# Reading a minibinder interface on an integrase

The surface covered on this integrase consisted mostly of loops and their flanking helices. It offered exposed backbone groups, a few hydrophobic side chains and several charged ones. The starting binder, 74 residues long, met it with two helices and the loop between them.

Target sequence: MDIIEGYIDYIKDKKKLSENTVASYFMDIKKYMEYINQKSIKLVDIVENDIISYLIKLEKDNVSIATIARMISSIKSFHDYLFLNHICANNPAKDIKKPKIKKENINILTEEEIERLLNFPKLTTPKLIRDKAIFEVLYGTGIKVSELVEMNIEDIDLDIDYIYCNSCCKNQRVIPLCDITKLYLEKYLKEARPKMAVEGEKSLFVSSLGQRFTRQGLWKVIKKYSNLANIDKNINPTMLRHSFAIHLLNEGANIAVVSKILGNVNLSSLQVYLNHIDKNVRREIKEKHPRNDVDVELQKAEAK

Starting binder: DEELEAQAAAVEAQIARLDAAFNPFRQRLIEKNGPDGGDNDEEDEKFAKVNQAKKEQRKVLKARLRRIRRALRQ

Modelled complex:
Amino acid sequence: MDIIEGYIDYIKDKKKLSENTVASYFMDIKKYMEYINQKSIKLVDIVENDIISYLIKLEKDNVSIATIARMISSIKSFHDYLFLNHICANNPAKDIKKPKIKKENINILTEEEIERLLNFPKLTTPKLIRDKAIFEVLYGTGIKVSELVEMNIEDIDLDIDYIYCNSCCKNQRVIPLCDITKLYLEKYLKEARPKMAVEGEKSLFVSSLGQRFTRQGLWKVIKKYSNLANIDKNINPTMLRHSFAIHLLNEGANIAVVSKILGNVNLSSLQVYLNHIDKNVRREIKEKHPRNDVDVELQKAEAK
Amino acid sequence: DEELEAQAAAVEAQIARLDAAFNPFRQRLIEKNGPDGGDNDEEDEKFAKVNQAKKEQRKVLKARLRRIRRALRQ
Repeated sequence: MDIIEGYIDYIKDKKKLSENTVASYFMDIKKYMEYINQKSIKLVDIVENDIISYLIKLEKDNVSIATIARMISSIKSFHDYLFLNHICANNPAKDIKKPKIKKENINILTEEEIERLLNFPKLTTPKLIRDKAIFEVLYGTGIKVSELVEMNIEDIDLDIDYIYCNSCCKNQRVIPLCDITKLYLEKYLKEARPKMAVEGEKSLFVSSLGQRFTRQGLWKVIKKYSNLANIDKNINPTMLRHSFAIHLLNEGANIAVVSKILGNVNLSSLQVYLNHIDKNVRREIKEKHPRNDVDVELQKAEAK
Repeated sequence: DEELEAQAAAVEAQIARLDAAFNPFRQRLIEKNGPDGGDNDEEDEKFAKVNQAKKEQRKVLKARLRRIRRALRQ
């Protein structure tokens, strides 16, 4: 307590911090010191790992990343004071880095941007038919670009409407196809792929040279259509996949199911999406897939 | 029967020549434009025409080979 009071007087009088900041720092340091005292660690004996253990505890208690960042600021300020005033011989918080909290730290496409990306011109060429099918599969299944590159014709079962995702070094998983994804995949397999593929090619999607795409080649196709859709954002594979995941979650997909479809994505990496989820999302996955709302009859007319 | 086997061998040789001519053509395009193509619509279209023509001729030769082999089984 006396040490904390000395610190508070220091930041109030010497640093001239606002009353709100002083109050926040007081509460932060009080909680921090209660944790340290509960662990029977003396103030002068605190090491970096003790502070990291506290921050891990806060994360496990579902404290927001913004609150954790503020806590780190308070702890660093406190230990700076202790070190500069010769109360502690070392500064155990010196090398602890704040997590970067940027506004717009979620790089996702809006629903309107997704709609523009999926809005293809009349499908008059095999290349356009292929590219439409690529986008409908990526959005409808949430698979990685790298997984789609490795997919073979035999991995598709259109009789029972499933894709078997056999990523080369990851979990094998089964992903259901919605009606609109099936429509464009069938069109590609029937009308485009036989004209484009070289003899004996097993890849589901083939490049303009009739063989399996490289990852970079498939990504180039995606960037071409993002530019044609006038998407101002600098699209990358992570952004595209996160955008599909968010829209699935907003339409009622269970977070554990989305993680499984995406190949066991770390739930910590999905926590940033929790700010965008409606309370009732988890119960309605089968009834609210985004592509289930598309008018299939209108799309059949446009696909001609 | 010796005549039919010679005809089958001739057809098999024709198929092999189609494959042998196609591979260097595709390889030159890969070296020029990368393994995916897509940067030059005219070259992509030329490739698509050559690929289709090769597949059609290969289909005809395969059908002829099946007829010869069926005849050999009698």

All structures and effects on binding described here were computed, not measured. Each round made substitutions in the parent sequence, meaning the best design up to that point, and was judged against it.

## Round 1: F22->L and D36->F

Binder F22, in helix 1, rested against target V198. Binder D36, in the loop, hydrogen-bonded to target S208 and T214 and lay against T214 and G217. With F22->L and D36->F, the predicted hold on the target was much looser.

The variant could not be placed reliably and was dropped. Phenylalanine cannot make aspartate's side-chain hydrogen bonds, and leucine offers less surface than a ring, so either substitution may have contributed.

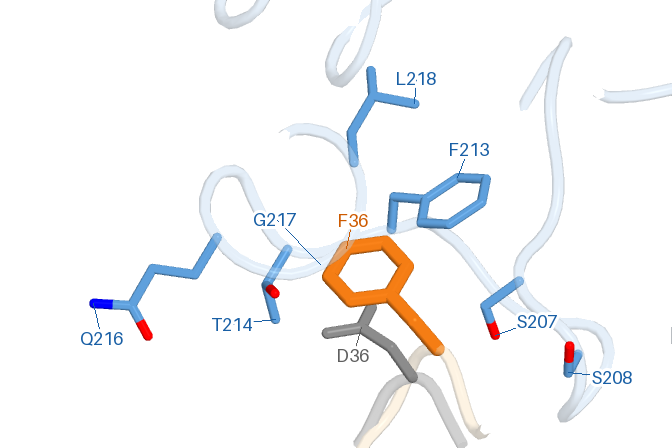
D36->F laid onto the parent's pose near target S208, T214 and G217, with the old side chain gray, the new one orange and target residues blue. Throughout, dashed lines are the polar contacts of just the one model drawn; some don't hold up in repeat predictions, and the text doesn't count them.

## Round 2: N51->V and K55->W

Both helix 2 residues hydrogen-bonded to the target's backbone, N51 at M196 and A197, and K55 at P194 and A197. The computed binding outlook for N51->V with K55->W was negative.

No dependable pose emerged, and the parent sequence stayed. Two hydrophobic replacements probably left exposed backbone groups without suitable partners.

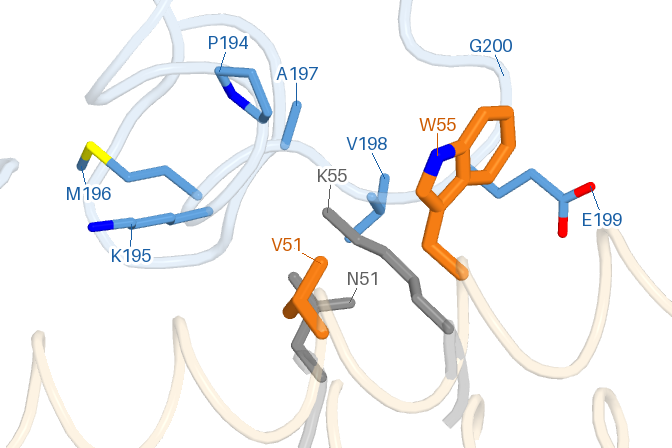
N51->V and K55->W beside the target stretch from P194 to G200.

## Round 3: P35->Y and D36->T

Binder P35 touched target T214 and made a backbone hydrogen bond to target Q211, beside the bonds made by binder D36. For P35->Y with D36->T, the predicted verdict on binding was strongly unfavorable.

The new contacts were uncertain, and the pair was discarded. Proline restricts a loop's shape, while threonine branches close to the backbone and lacks aspartate's charge, so the loop may have lost its fit.

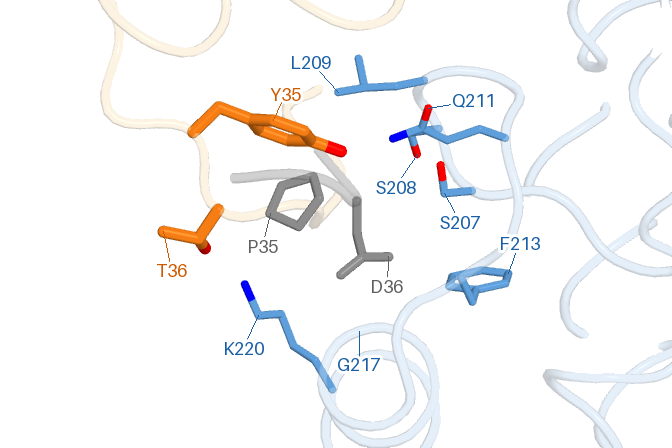
P35->Y and D36->T superimposed on the parent's pose near target S208, Q211 and G217.

## Round 4: R26->W and N51->F

Binder R26, in helix 1, hydrogen-bonded to target Q211, while binder N51 engaged the backbone of target M196 and A197. The predicted outcome of R26->W with N51->F was a large loss of affinity.

This variant lacked a convincing pose and was set aside. Bulky rings at two polar contacts could have cost hydrogen bonds or caused crowding.

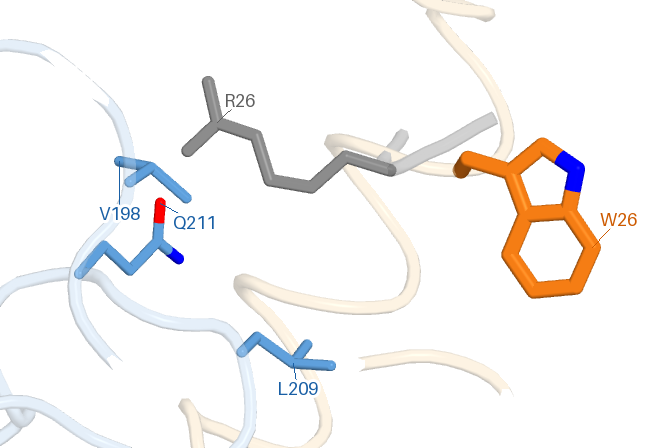
R26->W laid onto the parent's pose beside target V198, L209 and Q211.

## Round 5: G34->W and P35->Y

In the binder's loop, G34 only grazed target L209, and P35 met target Q211 and T214. After G34->W and P35->Y, the modelled grip was far weaker.

No trustworthy placement was found, so neither was kept. Glycine permits unusual backbone angles and proline restrains the chain, and replacing both may have disturbed the turn.

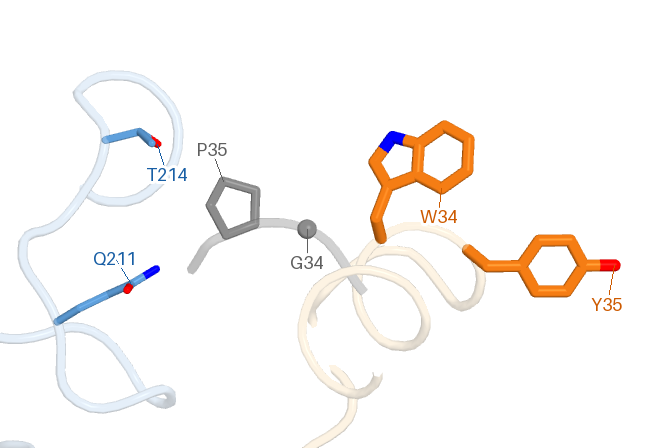
G34->W and P35->Y overlaid on the parent's pose near target Q211 and T214.

## Round 6: N51->R

Here the only residue changed was binder N51, partner to the backbone of target M196 and A197. The predicted binding outlook for N51->R was strongly negative.

The rejected variant had no reliable pose, but it isolated the position. Arginine donates hydrogen bonds readily, so polarity alone seemed insufficient. The site probably suited the short reach and geometry of asparagine's amide.

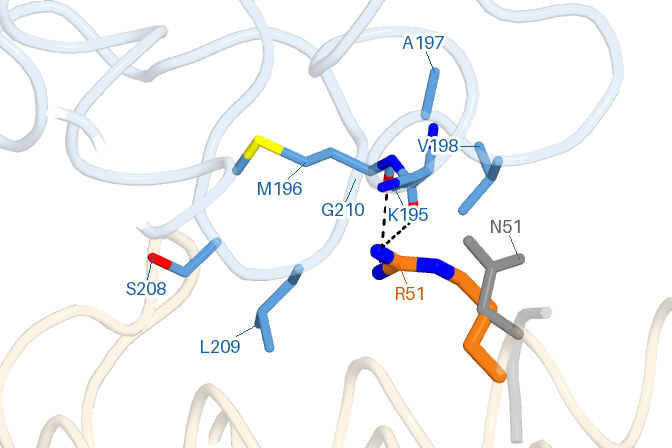
N51->R among target M196, A197, V198 and L209.

## Round 7: R26->H

Binder R26 reached from helix 1 to hydrogen-bond with target Q211. Looking at R26->H, the computed binding verdict was favorable.

Histidine gave up that bond, settled against target V198 and hydrogen-bonded to the backbone of target L209. Its compact, polar ring plausibly suited a spot where hydrophobic surface adjoined exposed backbone. R26->H entered the parent sequence.

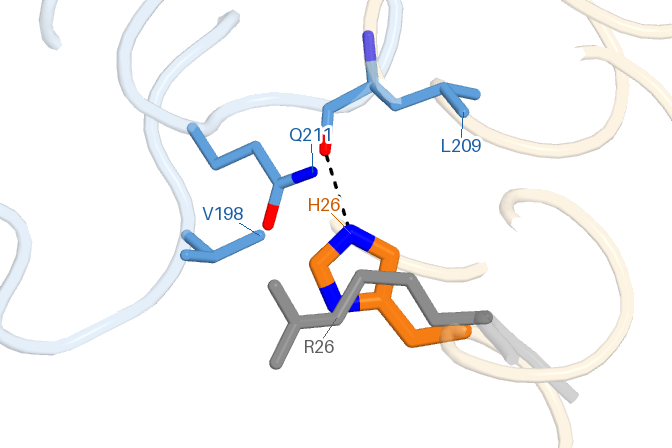
R26->H with target V198, L209 and Q211.

## Round 8: G34->N and R58->F

Binder G34 made only glancing contact with target L209. Binder R58, in helix 2, lay along target E199 and formed a salt bridge with it. G34->N with R58->F was predicted to lose affinity.

N34 now pressed on L209, and F58 still touched E199 but could not pair with its charge. Loop contacts also shifted. Binder P35 lost target Q211 and T214, while binder D36 exchanged its backbone bond to target S208 for bonds to T214 and G217 and a salt bridge to K220. Either the missing charge pair or the rearrangement could explain the loss, and neither substitution was retained.

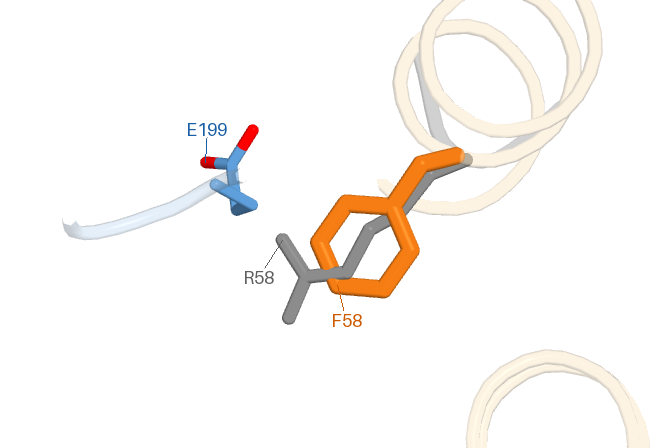
R58->F next to target E199.

## Round 9: F22->V and N51->Y

Binder F22 covered target V198, and binder N51 bonded to the target backbone just before it. With F22->V and N51->Y, the expected hold was much looser.

The pose was unresolved, and the parent sequence stood. Tyrosine may have been too large for the asparagine site, and valine too short to reach V198.

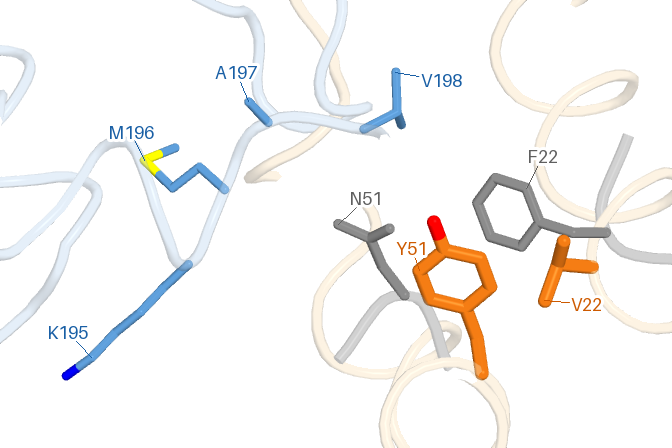
F22->V and N51->Y laid onto the parent's pose along target K195 to V198.

## Round 10: L29->A and D41->K

Binder L29, in helix 1, leaned on target L209, and binder D41, in helix 2, formed a salt bridge with target K127. The modelled binding outlook for L29->A with D41->K was sharply negative.

No clear pose was obtained, and the pair was dropped. Alanine probably removed useful hydrophobic contact, and lysine may have repelled K127, but the effects could not be separated.

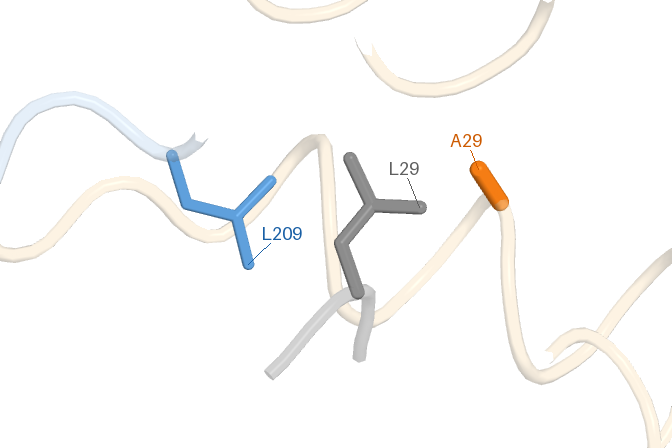
L29->A overlaid on the parent's pose beside target L209.

## Round 11: I30->V and N51->D

Binder I30, in helix 1, sat against target Q211, and binder N51 bonded to the backbone of target M196 and A197. For I30->V with N51->D, the predicted verdict on binding was very unfavorable.

The variant could not be positioned with confidence and was not kept. Aspartate resembles asparagine in shape but lacks the amide group that donates hydrogen bonds to backbone carbonyls. That was a plausible cause, although shortening I30 may also have mattered.

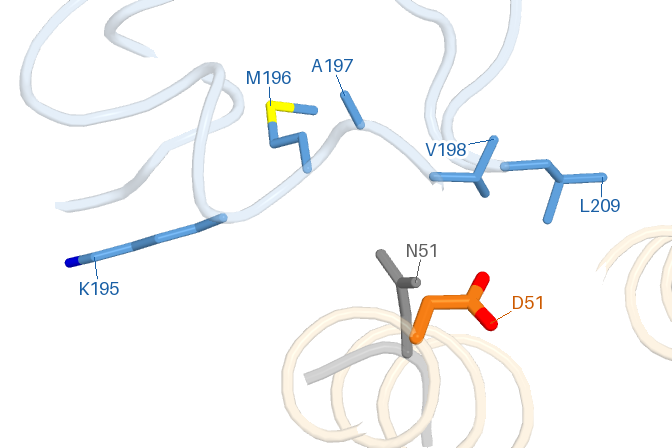
N51->D superimposed on the parent's pose near target K195, M196 and A197.

## Round 12: F47->L and K54->Q

In the binder's helix 2, F47 lay against target S208 and L209, while K54 scarcely reached target E199. The predicted outcome of F47->L with K54->Q was a large drop in affinity.

There was no credible pose, and the parent sequence was unchanged. Losing the broad aromatic face seemed the likelier cause, given how little K54 touched, but neither substitution was tested alone.

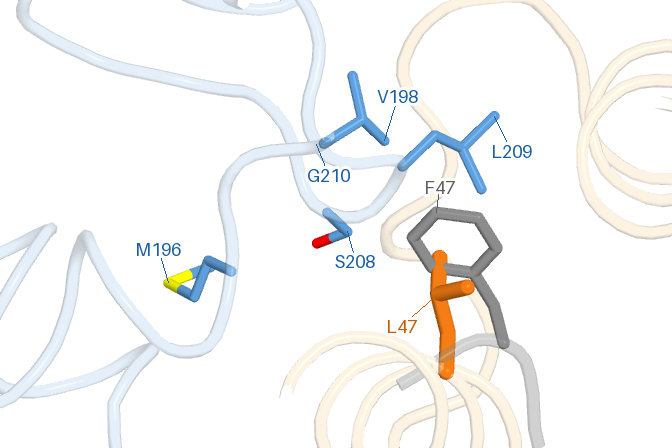
F47->L among target V198, S208, L209 and G210.

## Round 13: D41->P and A48->Y

Binder D41 paired with target K127, whereas binder A48, further along helix 2, had no consistent target contact. With D41->P and A48->Y, the predicted hold was much tighter.

Y48 reached target P126 and M196, and P41 made no lasting contact. Binder I30 gained contact with target L209, and the backbone of binder G38 bonded to target K127. Binder D36 still bonded to target S208, though no longer backbone to backbone. Binder H26 lost its contact with target V198, and binder D39 its salt bridge to target K220.

Tyrosine may have covered unused hydrophobic surface, while proline near the start of the helix may have adjusted the loop. Neither could be credited alone, and both joined the parent sequence.

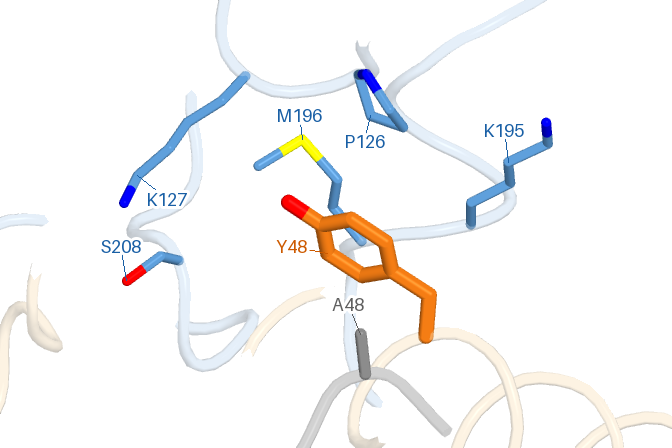
A48->Y near target P126, K127 and M196.

## Round 14: K54->H and Q57->R

In helix 2, binder K54 only brushed target E199, and binder Q57 had no persistent partner on the target. The computed binding outlook for K54->H with Q57->R was positive.

H54 still hardly met E199, and R57 found no stable partner, so the contacts did not explain the gain. Both substitutions were carried forward.

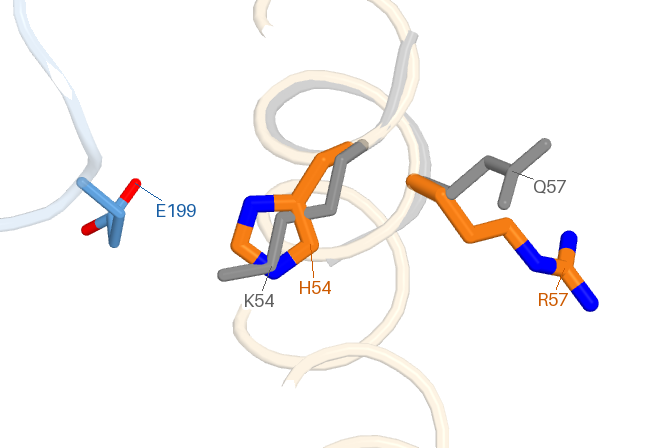
K54->H and Q57->R with target E199.

## The resulting design

The best design carried R26->H, D41->P, A48->Y, K54->H and Q57->R. It was predicted to bind far better than the starting design, with a confidently modelled interface.

Final binder: DEELEAQAAAVEAQIARLDAAFNPFHQRLIEKNGPDGGDNPEEDEKFYKVNQAHKERRKVLKARLRRIRRALRQ

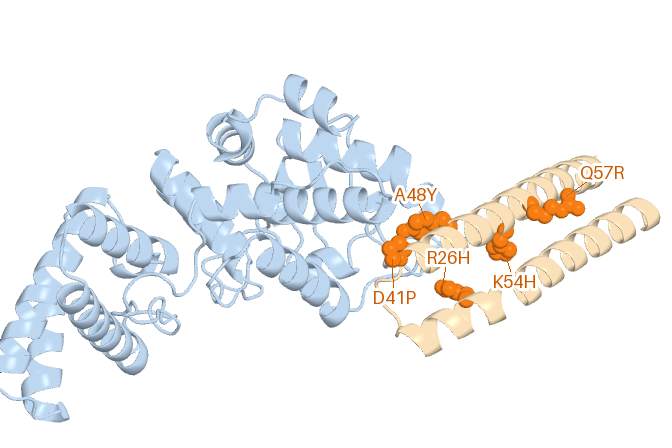
The whole final complex, with the target pale blue, the binder pale orange and side chains that differ from the start as orange spheres.

## What this target wanted from a binder

The predictions favored hydrophobic cover for target V198 and L209, supplied by binder F22, L29, I30 and F47, with a compact histidine at binder position 26 bonding to the L209 backbone. Tyrosine at 48, introduced together with proline at 41, extended that cover to target P126 and M196.

They also favored well-placed hydrogen bonds. Binder N51 and K55 engaged the target backbone from P194 to A197, and every variant lacking asparagine at 51 fared worse. In the binder's loop, P35 and a short, polar D36 met target S208, Q211, T214 and G217. Charges were complementary, with binder D39 and D44 facing target K127, and binder R58 facing target E199.

The clearest thing to avoid was replacing binder N51. On the weaker evidence of paired substitutions, the predictions also argued against putting aromatic residues at binder positions 34 to 36, shrinking the hydrophobic side chains, placing a positive charge opposite target K127, or removing the salt bridge to target E199.